Engineer: The target is acyl-CoA binding protein from Morchella.

Target sequence: MTSAEFDAAVTAVNSFKKMPSQDDALLFYAYFKTAKFGKPTDGRPGLFDMKGRYKYDAWAKAADELSPEEAQKKYIELYESKKADYEN

Starting nanobody, numbered sequentially along the chain: EVQLAESGGGLVEPGGSLRLSCAASGRVTSNSPLGWGRQAPGKQRELVATIFSDGRSAYVDSVKGRFTISRDNAKNTVYLQMNSLKPEDTAVYYCNALVNTGAIDFGYSWGQGTQVTVSS

Co-folded model of the target and the binder:
């Protein structure tokens, strides 16, 4: 179960007018997946699957460091720190 | 924006070598996964080699032991050293990068390509 504040932050991030940086996008992704699903349950994609591997490793790293609740807080924190850069 | 600029293609005899380069810019950073693909006449584009920011890499079986992918993160450039070239390596070679396409979505961007021709 995710908080209303987290859910609002997710909506705001998906409505950004400017494209986030690659690094920020990967962090948003990783925190979102950890917040919603916890640890990855599928096997690690191989290096030839660039997209799958890149996303999996970021998610797995976040989930090793953060509980789902902590990841919600990290997502909100990142959103608040970056919204001025991307919201308009 | 994403810019991928390949160079280093040409005509080479079987058994020869070429080194391809691709300068990346825009949203492609030193953390972005990079790679090379190729498209031979009448065939679909295939991925040839991939490399991550930490240097871990993978290759399609047909080029293992002959091709080496590397990257220079300071120059944001990826290279493909191609040794022991064979006529079947003849193709247009494309640089590629994984980039975000939204706040949490990712996709592939491809360069314009450079022709490699291995004469029999």
């Amino acid at each position: 179960m995710t908080s209303a504040e987290f859910d609002a932050a997710v909506t705001a991030v998906n409505s950004f007018k400017k494209m986030p940086s690659q690094d920020d996008a990967l962090l948003f992704y990783a925190y979102f997946k950890t917040a919603k699903f916890g640890k990855p349950t599928d096997g690690r994609p191989g290096l030839f699957d660039m997209k799958g591997r890149y996303k999996y490793d970021a998610w797995a790293k976040a989930a090793d460091e953060l509980s789902p609740e902590e990841a919600q807080k990290k997502y909100i924190e990142l959103y608040e720190s970056k919204k001025a850069d991307y919201e308009n | 924006e994403v810019q991928l600029a390949e160079s280093g293609g040409g005509l080479v005899e079987p058994g020869g070598s070429l080194r391809l380069s691709c300068a990346a810019s825009g949203r492609v950073t030193s953390n972005s996964p990079l790679g090379w693909g190729r498209q031979a006449p009448g065939k679909q584009r295939e991925l040839v080699a991939t490399i991550f920011s930490d240097g871990r890499s993978a290759y399609v079986d047909s080029v293992k032991g002959r091709f080496t992918i590397s990257r220079d993160n300071a120059k944001n450039t990826v290279y493909l050293q191609m040794n022991s070239l064979k006529p079947e390596d003849t193709a247009v070679y494309y640089c590629n990068a994984l980039v975000n396409t939204g706040a949490i979505d990712f996709g592939y961007s491809w360069g314009q390509g450079t022709q490699v021709t291995v004469s029999s």

Analyst: All structures and outcomes here come from computational prediction, with nothing measured in a lab.

Engineer: What does R56Y do in the binder's CDR2?

Analyst: It is expected to reduce affinity. R56 rests on the target's L47, close to the like charges of R44 and R53. Tyrosine removes that repulsion and packs on both L47 and R53, but binder P33 loses target M50 and binder F52 loses target Y54. Those losses may outweigh the relief.

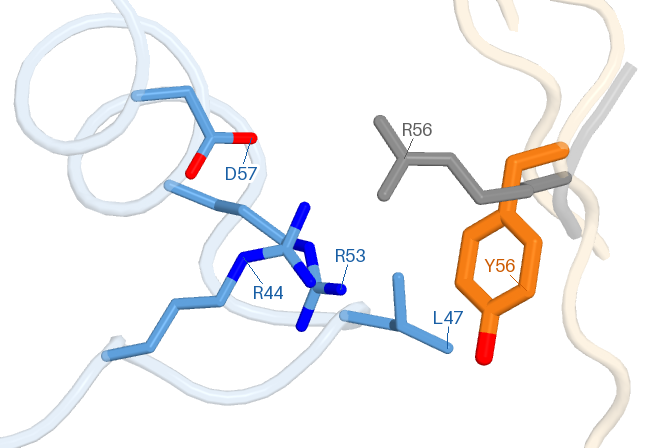
R56Y near target R44, L47 and R53, with the old side chain gray, the new one orange and target residues blue. In every panel, a dashed line is a polar contact in that particular model; the discussion ignores those that don't recur across predictions.

Engineer: How about L34V in CDR1?

Analyst: Predicted affinity falls. Leucine and valine both only graze the target's M50. Elsewhere, binder N100 and F106 gain some packing, while F52 loses target Y54. The effect may be indirect, with the shorter side chain supporting the binding loops differently.

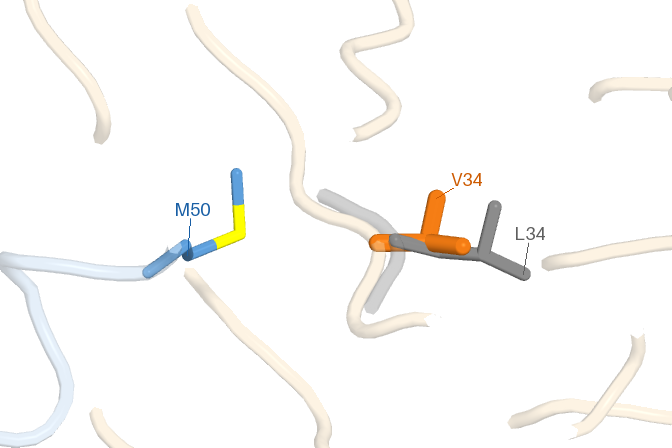
L34V beside target M50.

Engineer: What happens with A58F+N100F, in CDR2 and CDR3?

Analyst: The pair is expected to reduce affinity sharply, and no reliable binding pose emerges. Binder A58 normally sits against target L47 and F48, while N100 lies on M19 and A25 and hydrogen bonds with P20 and Q22. Either added ring could crowd its site, but this variant cannot tell us which.

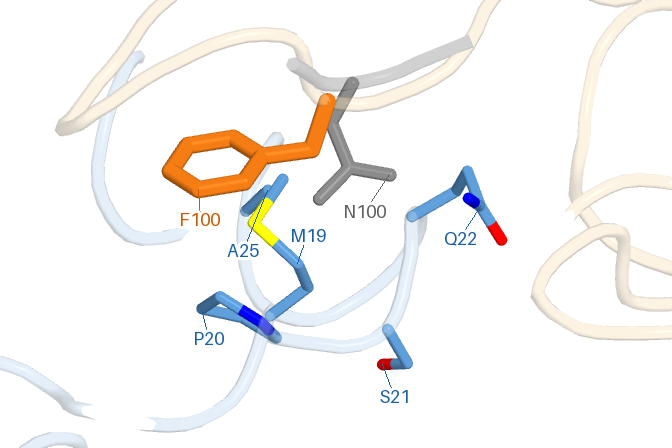
N100F among target M19, P20, Q22 and A25.

Engineer: And N96S, at the base of CDR3?

Analyst: Affinity is expected to stay about the same. Both small polar residues merely brush the target's M50, so there seems little to gain or lose. The starting sequence remains the best design so far.

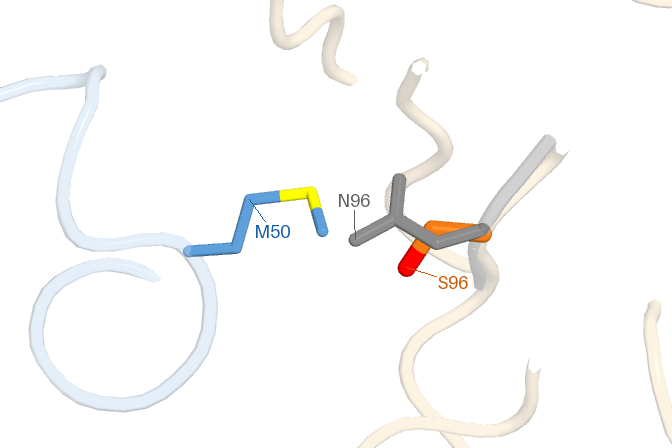
N96S near target M50.

Engineer: What does Y59P do in CDR2?

Analyst: This swap is expected to reduce affinity. Neither residue does more than skim the target's F48, but binder R56 comes off target L47. Proline restricts the backbone and lacks an amide hydrogen, so it may disturb the strand that positions its neighbours.

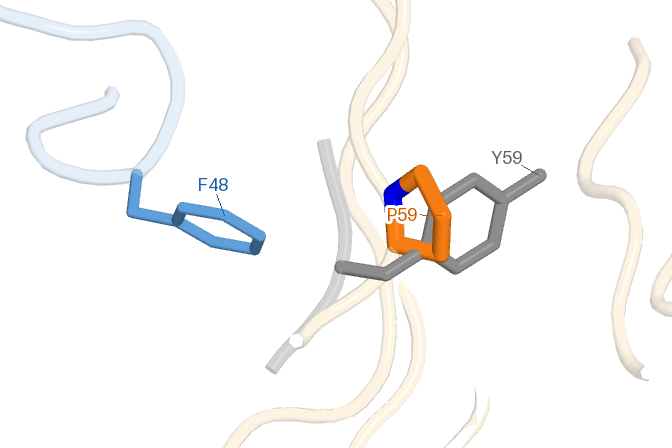
Y59P near target F48.

Engineer: How does S32P+F106L fare, in CDR1 and CDR3?

Analyst: A large drop in affinity is predicted. Position 32 hardly reaches the target's Q22 either way. Binder F106 spreads across target Q22, A25, L26, Y54 and K55; leucine gives up A25 and L26, though it adds packing and a backbone hydrogen bond at K51. CDR1 gains contacts, but binder N100 and I104 lose some. Leucine may underfill the ring's site, although the proline could also be responsible.

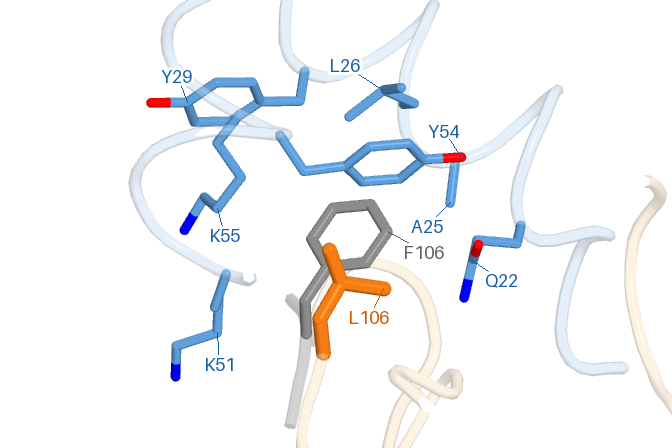
F106L among target Q22, A25, L26, K51, Y54 and K55.

Engineer: What about S32N by itself?

Analyst: It is expected to enhance affinity. Where serine scarcely meets the target's Q22, asparagine packs against it and forms a hydrogen bond. The longer side chain probably brings its amide within reach of this polar partner. S32N is carried forward in the best design so far.

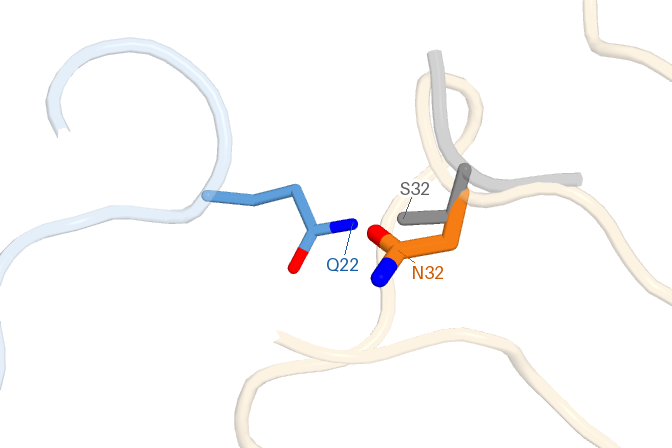
S32N beside target Q22.

Engineer: On that background, what does F52I+F106A do?

Analyst: It is expected to reduce affinity greatly, leaving no dependable pose. In CDR2, F52 covers target L47, M50, R53 and Y54. In CDR3, F106 fills the site lined by target A25, L26, Y29 and Y54. Removing both rings plausibly strips away much of the buried surface, though their shares cannot be separated here.

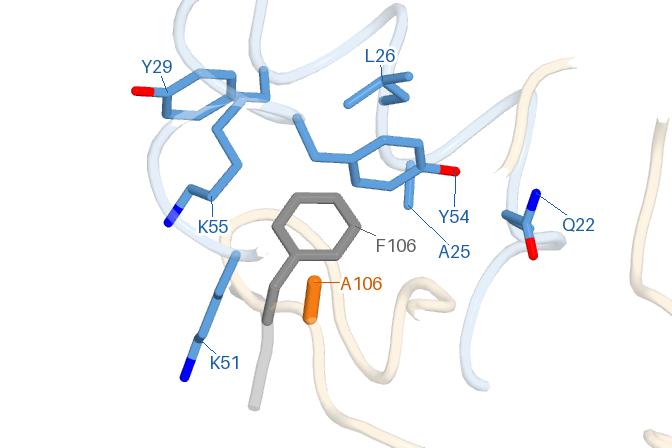
F106A among target A25, L26, Y29, Y54 and K55.

Engineer: And N100D+Y108G, both in CDR3?

Analyst: Predicted affinity drops steeply, and the complex cannot be modelled with confidence. Aspartate puts a charge where binder N100 meets target M19 and the backbone of P20. Glycine removes the ring that binder Y108 lays on target M50 and K51. Either change could be costly.

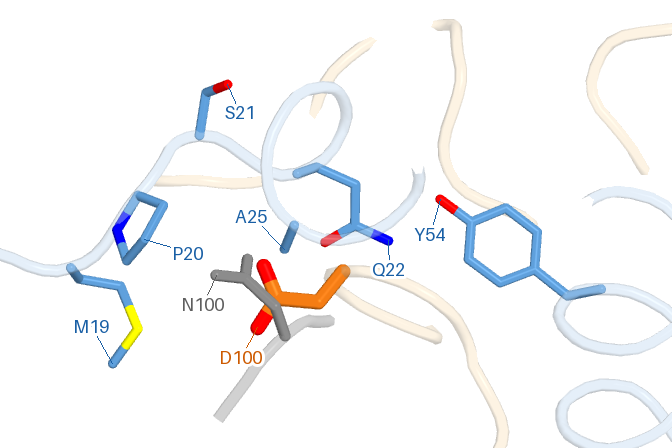
N100D, laid onto the earlier design's pose, near target M19, P20, Q22 and A25.

Engineer: What comes of A58I in CDR2?

Analyst: It is expected to reduce affinity substantially. Alanine fits against target L47 and F48, whereas isoleucine contacts L47 and M50. The binder's framework L47 also loses target F48, and binder T50 loses its hydrogen bond to the target's L47 backbone. I infer that the extra bulk displaces this target loop, so more hydrophobic surface does not help.

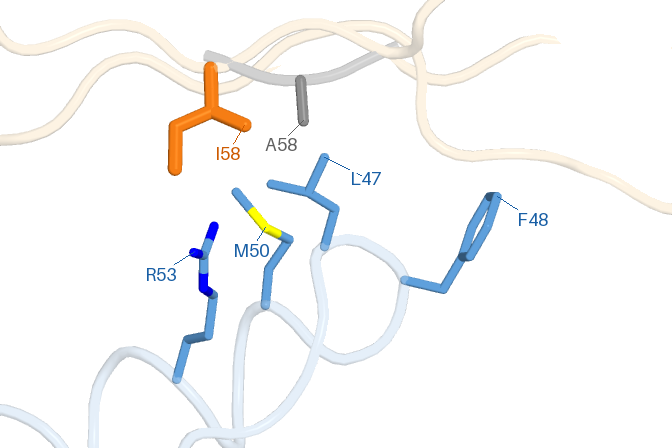
A58I beside target L47, F48 and M50.

Engineer: How does Y108E fare in CDR3?

Analyst: Much weaker binding is predicted. Tyrosine packs on target M50 and K51 and hydrogen bonds to the K51 backbone. Glutamate retains only a faint touch on M50 and forms no salt bridge with the lysine. The site seems to need the ring's reach and flat surface more than an opposite charge.

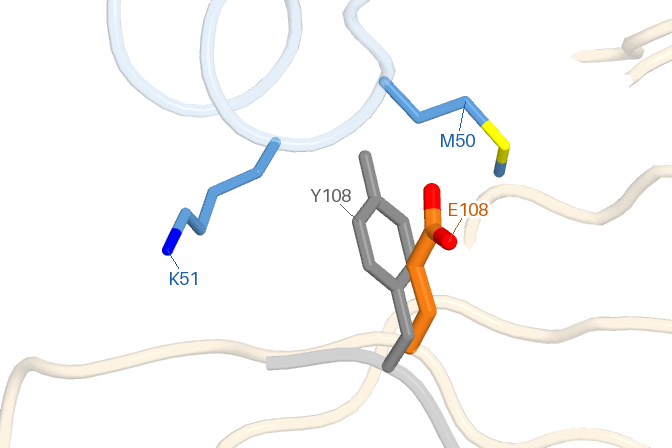
Y108E near target M50 and K51.

Engineer: What if F52I is made alone?

Analyst: That is expected to reduce affinity severely. Phenylalanine spans target L47, M50, R53 and Y54, but isoleucine holds no lasting contact, and binder R56 slips off target L47. A shorter, branched hydrophobe apparently cannot replace the ring. This swap is damaging even with binder F106 intact.

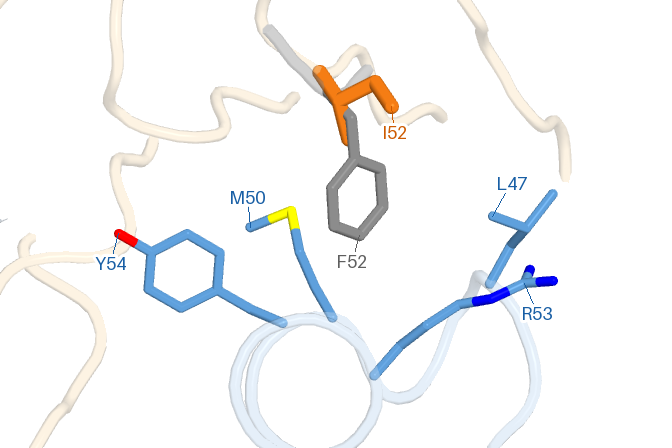
F52I facing target L47, M50, R53 and Y54.

Engineer: And F52D+S57T, both in CDR2?

Analyst: The pair is expected to reduce affinity. Aspartate loses all the ring's contacts and makes no stable pairing with target R53, while threonine loses serine's light touch on target L47. Binder T50 also loses its hydrogen bond. The missing ring is again a likely cause, but the contacts don't clearly explain why this drop is smaller than with F52I.

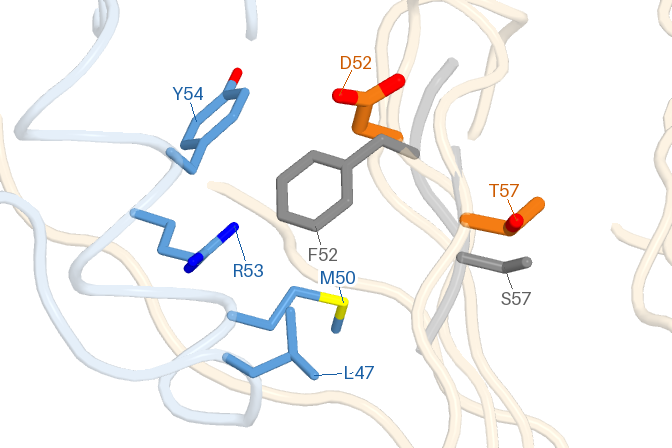
F52D+S57T near target L47, M50, R53 and Y54.

Engineer: What does T50M do in the binder's CDR2?

Analyst: A large loss of affinity is expected. Threonine hydrogen bonds to the backbone of target L47 and packs on target F48 and M50. Methionine keeps only the contact with target M50, and binder F52 and R56 both lose target L47. With no hydroxyl and a longer chain, it probably both breaks the bond and crowds the loop.

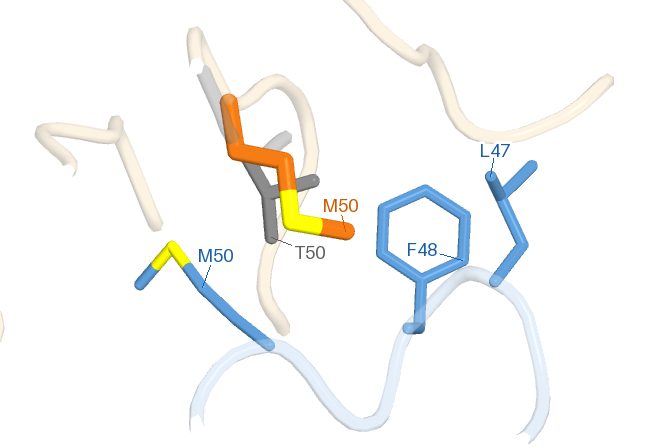
T50M beside target L47, F48 and M50.

Engineer: What about N100A in CDR3?

Analyst: Predicted affinity is essentially unchanged. Alanine gives up the packing on target M19 and A25 and the hydrogen bond to P20, but the bond from its own backbone to target Q22 survives. The asparagine side chain therefore seems to contribute less than its contacts suggest. The best design so far keeps N100.

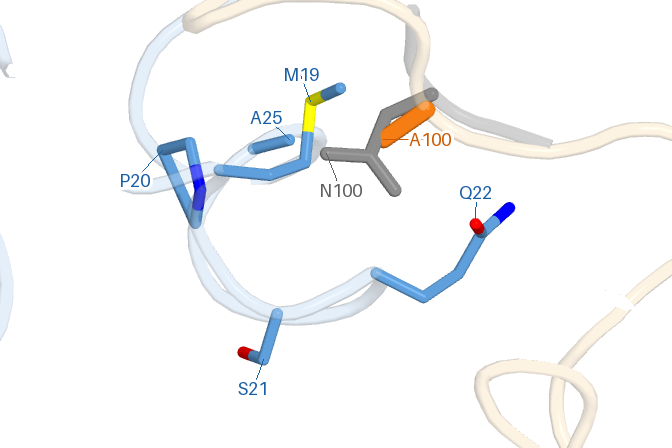
N100A near target M19, P20, Q22 and A25.

Engineer: How does R27W+V99D turn out, in CDR1 and CDR3?

Analyst: It is expected to reduce affinity drastically, with no trustworthy pose. Binder R27 had leaned on target M19, and V99 had only skirted target Q22. A rigid indole might fit poorly, or the new charge might unsettle CDR3, but neither swap can be singled out.

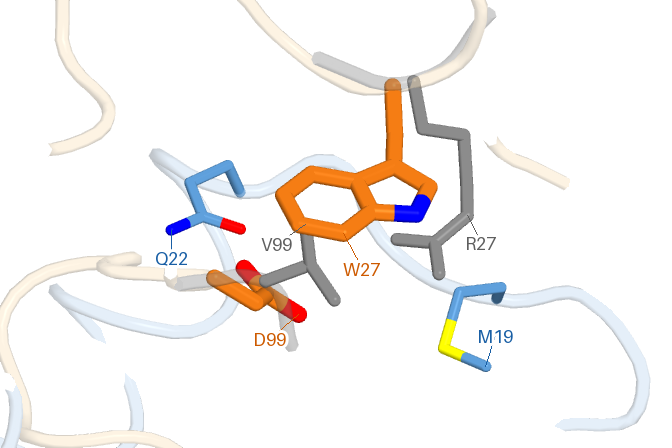
R27W+V99D, laid onto the earlier design's pose, near target M19 and Q22.

Engineer: And A58Y in CDR2?

Analyst: Affinity is predicted to fall a long way. Like isoleucine, tyrosine trades target F48 for M50, binder L47 comes away from F48, and binder T50 loses its hydrogen bond. Such different shapes causing the same disruption suggests that position 58 simply has little room.

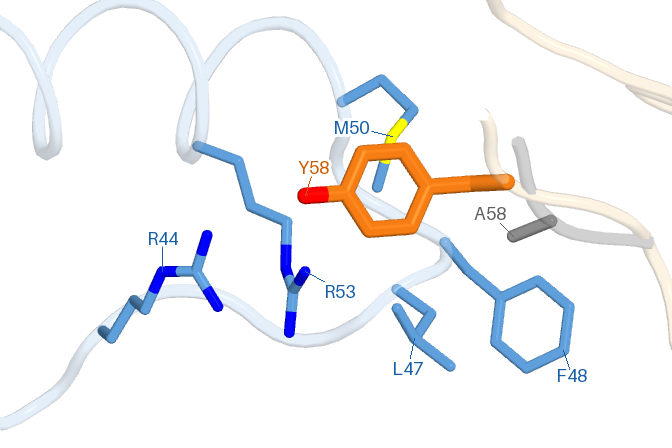
A58Y among target L47, F48, M50 and R53.

Engineer: What does N31H+I104M do, in CDR1 and CDR3?

Analyst: Together they are expected to enhance affinity. Histidine keeps asparagine's hydrogen bond to target D23 and adds packing against it. Methionine keeps isoleucine's contacts with target F28 and Y29 and extends to F32 and Y75, while binder A103 picks up target P20. A long, flexible, sulfur-containing chain plausibly suits this aromatic pocket, though neither swap is tested alone. Both join S32N in the best design so far.

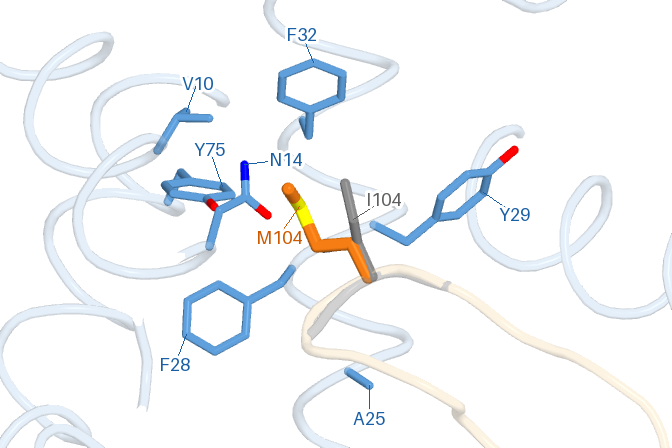
I104M among target F28, Y29, F32 and Y75.

Engineer: And L34I+Y108N, in CDR1 and CDR3?

Analyst: This variant is expected to reduce affinity heavily. Position 34 remains at the fringe of target M50. Asparagine at 108 loses tyrosine's packing and hydrogen bond, barely reaching that same methionine, and binder T50 loses its hold on target L47 and F48. The missing tyrosine echoes Y108E, but L34V was also unfavorable, so both swaps may contribute.

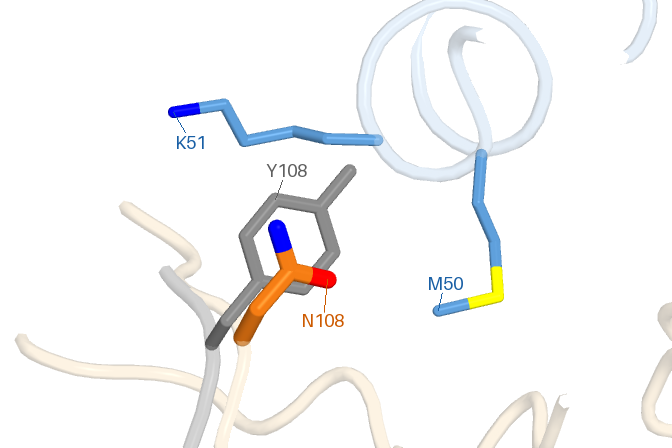
Y108N near target M50 and K51.

Engineer: Which design is best overall?

Analyst: The one carrying N31H+S32N+I104M. It is expected to enhance affinity greatly over the start, and its interface is predicted with confidence.

Final sequence: EVQLAESGGGLVEPGGSLRLSCAASGRVTSHNPLGWGRQAPGKQRELVATIFSDGRSAYVDSVKGRFTISRDNAKNTVYLQMNSLKPEDTAVYYCNALVNTGAMDFGYSWGQGTQVTVSS

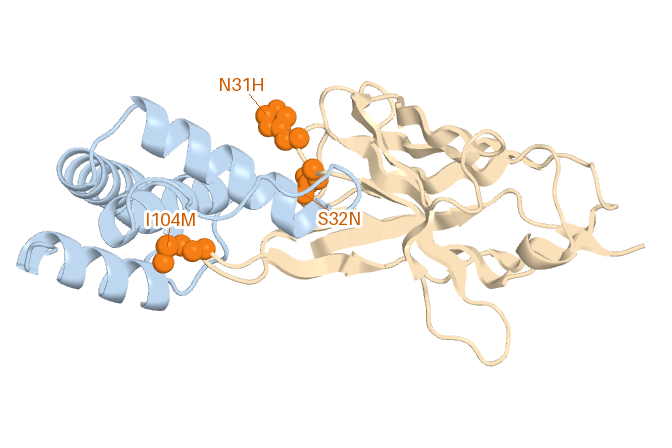
The final complex, with the target pale blue, the binder pale orange and the side chains that differ from the start as orange spheres.

Engineer: So what does this target want from a binder?

Analyst: Around the target's stretch from L47 to Y54, the predictions favor aromatic rings at binder positions 52 and 108, a short hydroxyl-bearing threonine at 50 and a small alanine at 58. They also favor keeping F106 against target A25, L26 and Y54, although it was only changed alongside other swaps.

The predicted gains come from extending contacts that are already within reach. Asparagine at binder position 32 suits target Q22. Histidine at 31 against target D23, and methionine at 104 in the pocket of target F28, Y29, F32 and Y75, are favored as a pair. Binder position 96 tolerates serine, and 100 tolerates alanine.

The predictions argue against bulk at binder positions 50 and 58, and against trading the rings at 52 and 108 for smaller or acidic side chains, even with a target arginine or lysine nearby. They also favor leaving binder L34, R56 and Y59 in place, since a residue that hardly meets the target, or sits near a like charge, may still be supporting the fit of its neighbours.